User: The target is a bacterial molybdate transport system regulatory protein.

Target sequence: MKTIRVRSKIWLEFDGRPLLGDGRERLLLAIRDTGSLNAAAARLGLSYRKAWAQLKQMEEHAPFRLVVRSKGGRGGGSTRLTGEAERLLDRYARIRTELQRLVDERFGDGE

Starting minibinder: MKFTAKQEGDEFVVYNEDGKELFTAPANGFDDLMAVIGATIKRGATEIVVTETAPDAPDSLLTVVIPLDPEIEQ

This is the structural model for those sequences.
Amino acid sequence: MKTIRVRSKIWLEFDGRPLLGDGRERLLLAIRDTGSLNAAAARLGLSYRKAWAQLKQMEEHAPFRLVVRSKGGRGGGSTRLTGEAERLLDRYARIRTELQRLVDERFGDGE
Amino acid sequence: MKFTAKQEGDEFVVYNEDGKELFTAPANGFDDLMAVIGATIKRGATEIVVTETAPDAPDSLLTVVIPLDPEIEQ
């Protein structure tokens, strides 16, 4: 017997331009967790240049800054999320979680 | 079936894929966002596009795009 289930896949756009989906969420979370774009890229299996390009494109599309870079003292520089980026990530994750509950409720999988 | 919801003030106005207005719903915060999404799912949506005023950028619009693609498990 075949089991059919519906999978949701969401993304966010600002003013019609794509900003955030699952892949870019992982990049922002990795930056938050590591404090470093280079470390975030390594965690995700991306080159530094690819991670930088993704971040730059996101900031070109967003109506606010996503990161703040600090020129380093001890330990070198850092990259951390802005408050706006933190709230955006939280909203995205909440939408995804509640959407999955709505989809599961509507279509159900029997368990 | 595609549903589009657009925030106009404190309400979402919901349209079908032909652009016909179907209903309105409250648009005051996250719970209302999820409620309008749920209402479209109950009406058989397979794609949902909801546009609201961006919470941290009042001059910008935030759009949530939700494709609901069925997937057959083996």
């Amino acid at each position: 017997m075949k089991t059919i289930r519906v999978r949701s896949k969401i993304w966010l756009e600002f003013d019609g331009r794509p900003l955030l989906g699952d892949g870019r969420e992982r990049l922002l979370l990795a930056i938050r967790d590591t404090g470093s774009l280079n470390a975030a890229a390594a965690r995700l299996g991306l080159s530094y240049r690819k991670a930088w390009a993704q971040l730059k494109q996101m900031e070109e599309h967003a109506p606010f800054r996503l990161v703040v870079r600090s020129k380093g003292g001890r330990g070198g520089g850092s990259t951390r999320l802005t408050g706006e980026a933190e709230r955006l990530l939280d909203r995205y994750a909440r939408i995804r979680t509640e959407l999955q509950r709505l989809v599961d409720e509507r279509f159900g999988d029997g368990e | 079936m595609k549903f589009t919801a657009k925030q106009e003030g404190d309400e979402f106005v919901v349209y079908n894929e032909d652009g016909k207005e179907l209903f309105t719903a409250p648009a005051n915060g996250f719970d209302d966002l999820m409620a309008v999404i749920g209402a479209t799912i109950k009406r058989g949506a397979t794609e949902i596009v909801v546009t609201e005023t961006a919470p941290d950028a009042p001059d910008s619009l935030l759009t949530v795009v939700i494709p609901l693609d069925p997937e057959i498990e083996q």

Model: All the structures and binding effects discussed here are predicted by computation, and none is measured.

User: What does the binder mutation E52G do in the first round?

Model: Computed binding goes down sharply. In the starting design, our reference, E52 sits on the binder's fourth strand and forms a salt bridge with target R91. Glycine removes that charge and may also loosen the strand. The mutant cannot be placed reliably on the target, so the cause is uncertain.

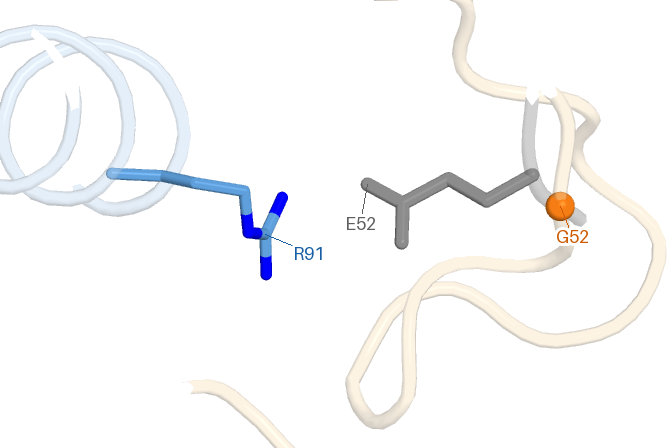
E52G is shown with target R91, with the old side chain in gray, the new residue in orange and the target in blue. Throughout, dashed lines are the polar contacts of just the one model drawn; some don't hold up in repeat predictions, and the text doesn't count them.

User: What about L62Y, on the binder's fifth strand?

Model: It scores far below the reference. Leucine rests against target L12 and F14, while tyrosine keeps only L12. Binder S60 also loses its hold on target D15 and P63, and binder M34 leaves target I95, although binder I41 gains a backbone hydrogen bond to target R106. The larger ring probably fits poorly and shifts the binder.

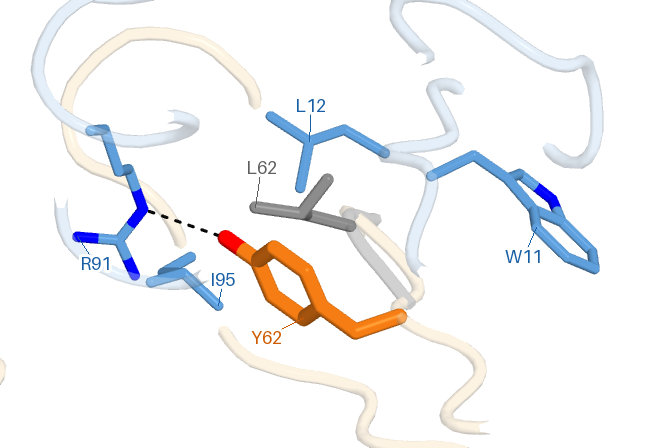
L62Y is shown with target W11, L12, R91 and I95, with the old binder overlaid on the new pose.

User: How does G38P fare in the binder's first helix?

Model: The modelled interface deteriorates severely. Glycine only grazes target L102, and proline makes fuller contact with it, so the contacts do not explain the loss. A likely cause is strain in the helix, since proline lacks the amide hydrogen that helical hydrogen bonding needs.

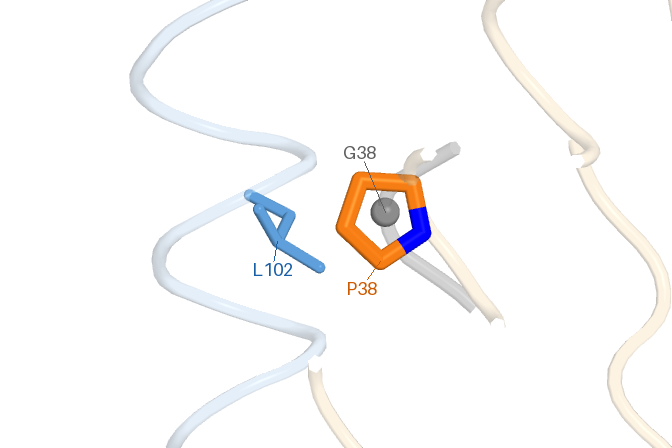
G38P appears beside target L102.

User: And E52W, back on the fourth strand?

Model: This mutation heavily underperforms in silico. Tryptophan gives up the salt bridge and merely brushes target R91 and I95, while binder V64 loses contact with target I95. Both a tiny and a bulky replacement do poorly, which suggests that the negative charge facing R91 is what matters.

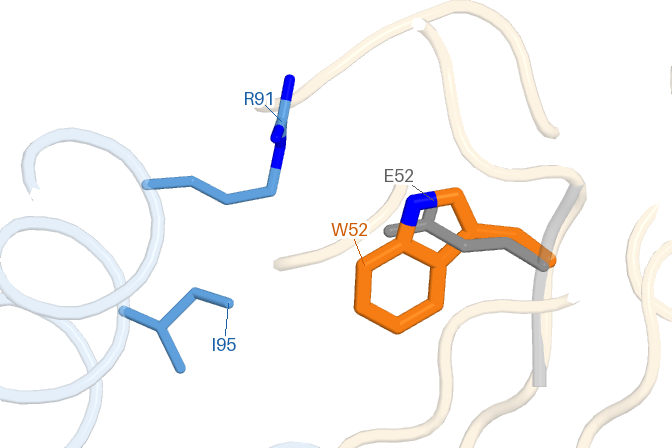
E52W is drawn with target R91 and I95.

User: What happens with E71D, farther along the fifth strand?

Model: Computed binding is essentially unchanged, and the reference stays. Like glutamate, aspartate pairs its backbone with target R5 and lies against target R7, forming a salt bridge. The shorter acid appears able to do the same job.

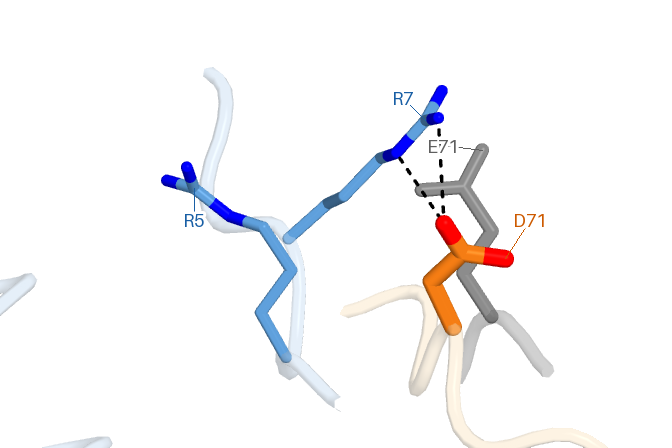
E71D is shown with target R5 and R7.

User: What is the effect of K42R?

Model: The predicted effect is neutral, so K42 remains. Either side chain on this part of the binder's helix only skims target R106. The swap preserves the positive charge and adds no substantial contact.

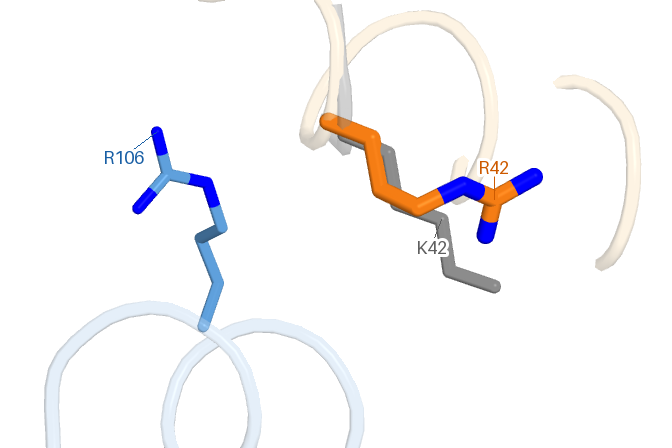
K42R appears near target R106.

User: How does P67V compare?

Model: It outperforms the starting design in silico and becomes the reference. Proline, in the fifth strand, leans on target K9 and W11. Valine keeps the W11 contact and forms a backbone hydrogen bond with K9, while binder L68 gains contact with target V103. Valine suits a strand and supplies the amide hydrogen that proline lacks, which plausibly fills a gap in the pairing between binder and target strands.

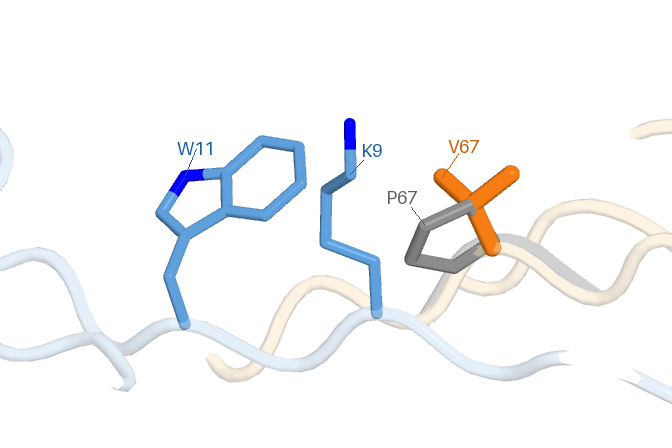
P67V is drawn with target K9 and W11.

User: With V67 in place, what does I66Q do?

Model: The predicted effect is strongly negative. Isoleucine nestles against target I10 and L99. Glutamine still reaches both and adds contact and a hydrogen bond with target S8, while binder D56 loses contact with target E84. The new bond probably cannot repay the cost of burying a polar amide among hydrophobic side chains.

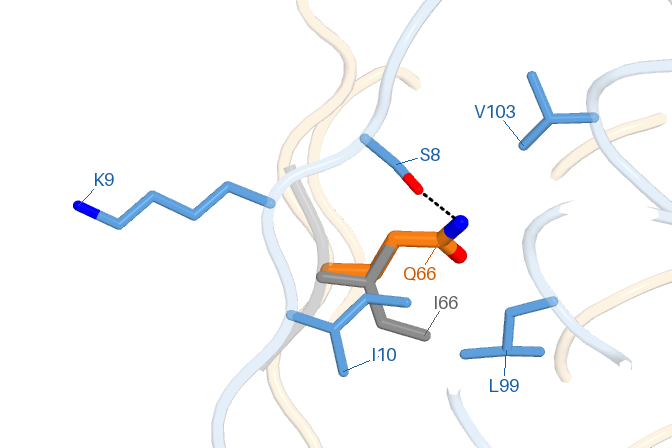
I66Q is shown among target S8, K9, I10, L99 and V103.

User: What about F30Y, in the first helix?

Model: Computed binding goes down. Phenylalanine lies across R94, I95 and E98 on the target's helix. Tyrosine hydrogen bonds to the backbone of R94 and stays against that residue, but loses the other two. New contacts from binder D69 to target R7 and binder I72 to target I4 do not compensate. Accommodating the hydroxyl may draw the ring out of its broader seat.

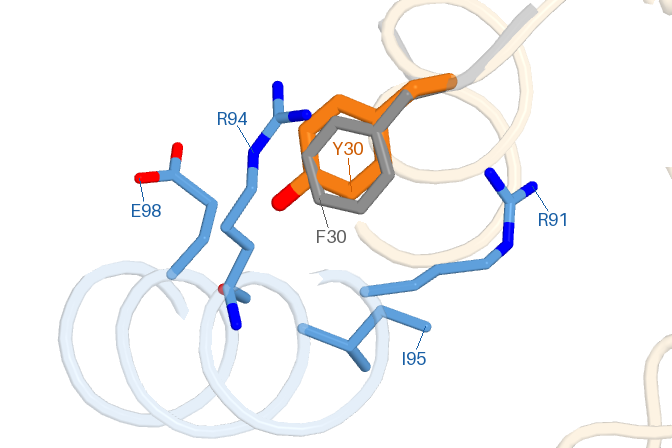
F30Y appears with target R91, R94, I95 and E98.

User: How does the round with P70I turn out?

Model: The modelled interface improves, and the reference now carries both P67V and P70I. Proline makes only glancing contact with target R5 and V6, whereas isoleucine settles against target V6 and F107. Its branched hydrophobic side chain favors a strand and spans the target's strand and helix, either of which could contribute to the gain.

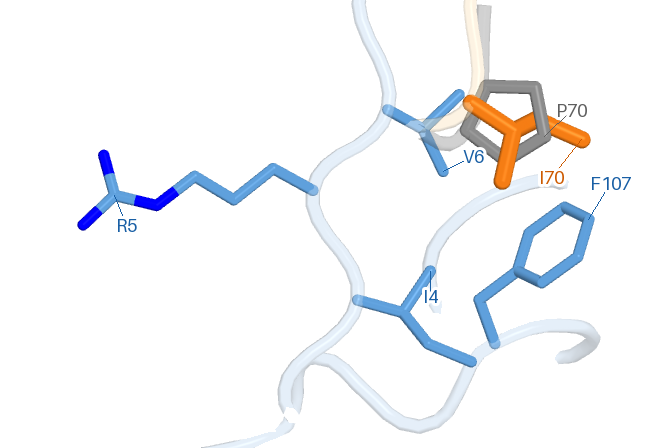
P70I is drawn with target I4, R5, V6 and F107.

User: What does E71A do next door?

Model: It scores level with the reference and is not kept. In this reference, E71 no longer has a steady salt bridge to target R7, only its backbone hydrogen bond with target R5. Alanine preserves that bond, so the acidic side chain seems dispensable.

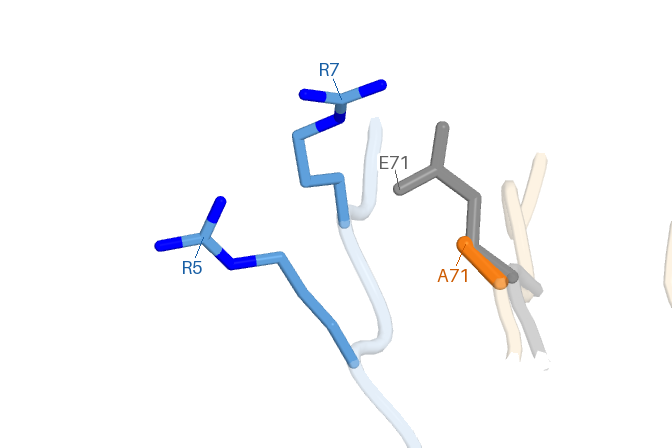
E71A is shown beside target R5 and R7.

User: And Q74M, at the binder's C terminus?

Model: Computed binding holds steady, and Q74 stays. Glutamine has no lasting contact with the target, and methionine only brushes target M1 and K2. The chain end is probably too loosely engaged to benefit from a hydrophobic side chain.

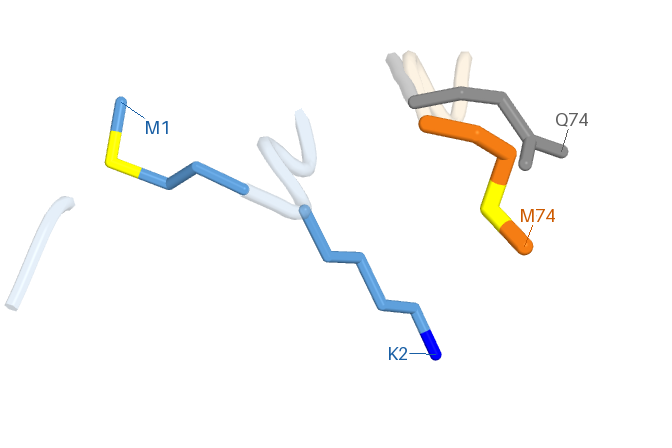
Q74M appears with target M1 and K2.

User: What comes of L62A?

Model: It performs about like the reference in silico and is not adopted. Alanine retains target F14 but loses L12. Meanwhile, binder P55 gains contact with target R91 and binder F30 loses it. Taken with L62Y on the earlier reference, this suggests that the position tolerates a smaller side chain much better than a bulkier one.

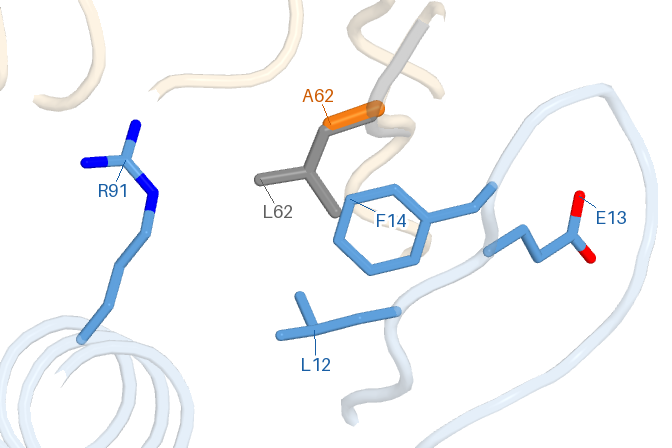
L62A is drawn with target L12, E13, F14 and R91.

User: How about its neighbor, L61E?

Model: The predicted effect is negligible, leaving L61 in place. Both residues hydrogen bond to target D15 through their backbone. That probably explains why exchanging a hydrophobic side chain for a charged one matters so little here.

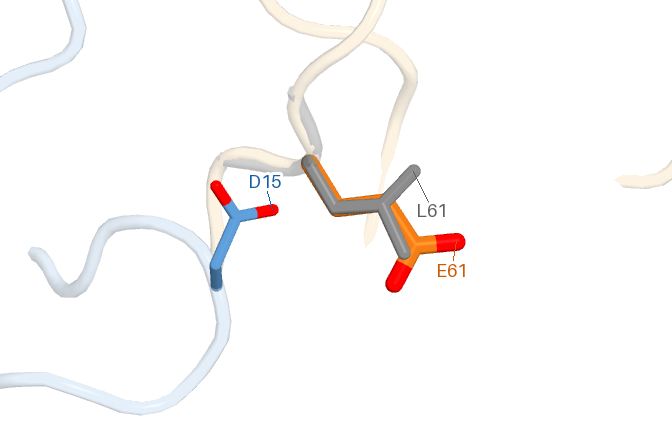
L61E is shown with target D15.

User: What does S60H do in the loop before that strand?

Model: The modelled interface is about as good as before, so the reference stands. Histidine keeps serine's hydrogen bond to target D15 and its contact with target P63. It also rests against D15, while binder L62 loses target L12. These small changes may offset each other.

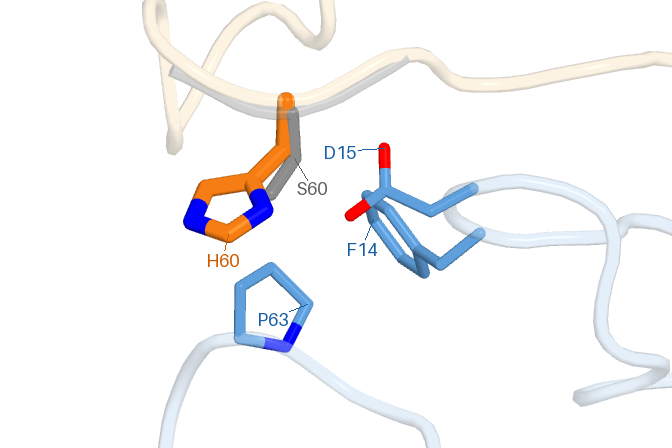
S60H appears with target F14, D15 and P63.

User: How does E71D behave on the current reference?

Model: Once again, computed binding hardly moves, and the mutation is set aside. Both acids make just the backbone hydrogen bond with target R5, which should not depend on side chain length.

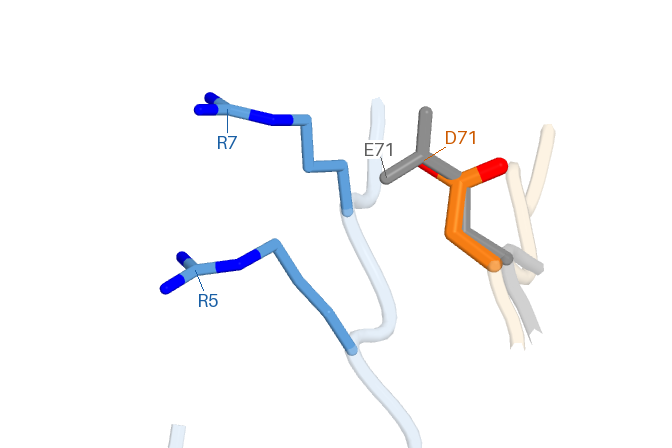
E71D is drawn beside target R5 and R7.

User: And E71Q?

Model: It scores about the same as the reference, which keeps E71. Glutamine removes the charge but preserves the backbone pairing with target R5. Together with alanine and aspartate, it points to a position that contributes mainly through its main chain.

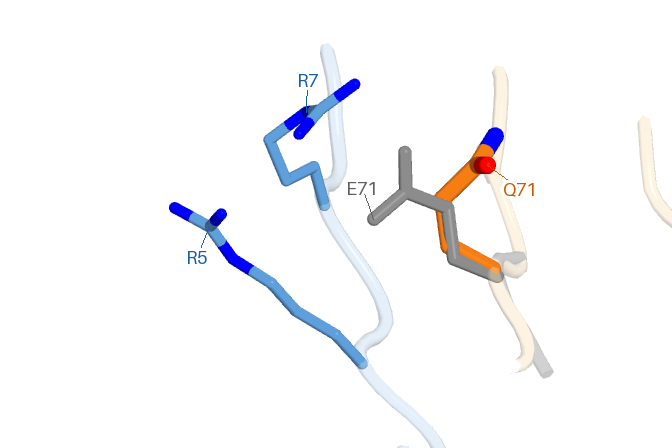
E71Q is shown with target R5 and R7.

User: What happens with I37E, in the first helix?

Model: It underperforms in silico by a wide margin. Isoleucine lightly touches target L99 and L102, while glutamate finds no stable partner on the target. Binder F30 loses target R91 and R94, and binder M34 trades target I95 for L102, although binder E71 regains its salt bridge to target R7. A charge beside this hydrophobic patch probably disturbs how the whole helix sits.

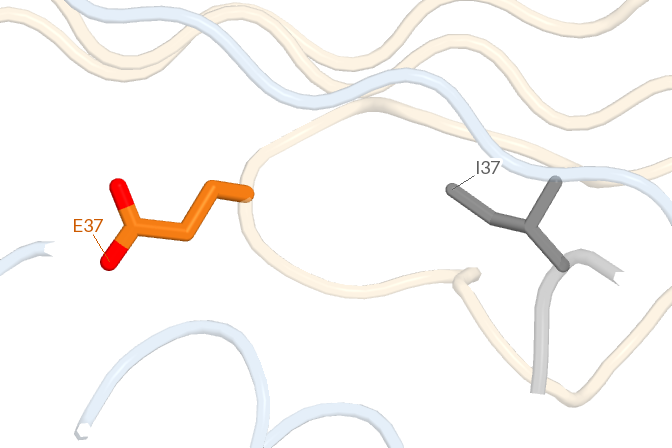
I37E is shown with the old binder superimposed on the new pose.

User: Which design comes out best overall?

Model: The design carrying P67V and P70I does. Its computed binding is far above that of the starting design, and its interface is predicted with confidence.

Final sequence: MKFTAKQEGDEFVVYNEDGKELFTAPANGFDDLMAVIGATIKRGATEIVVTETAPDAPDSLLTVVIVLDIEIEQ

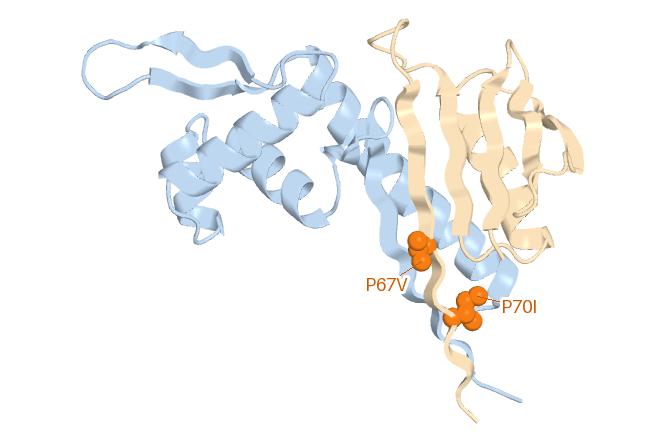
The whole final complex is shown with the target in pale blue, the binder in pale orange and the side chains that differ from the start as orange spheres.

User: What does this target want from a binder?

Model: The predictions favor a long binder strand, from position 61 to 73, whose alternating residues pair their backbones with the target's strand from D15 back to T3. Branched hydrophobic residues are preferred over proline at binder positions 67 and 70, where valine bonds to the backbone of target K9 and isoleucine reaches target V6 and F107. Binder position 66 favors a hydrophobic side chain against target I10 and L99.

Facing the target's helix, the predictions favor phenylalanine at binder position 30, a nonpolar residue at 37, and an acid at 52 to pair with target R91. Binder positions 42, 60, 61, 71 and 74 accept the replacements tried with little predicted effect, and 62 accepts alanine. The changes to avoid in the binder are proline at helix position 38, tyrosine at 30 or 62, loss of the acid at 52, and polar or charged side chains at 37 and 66, even when they offer a new hydrogen bond.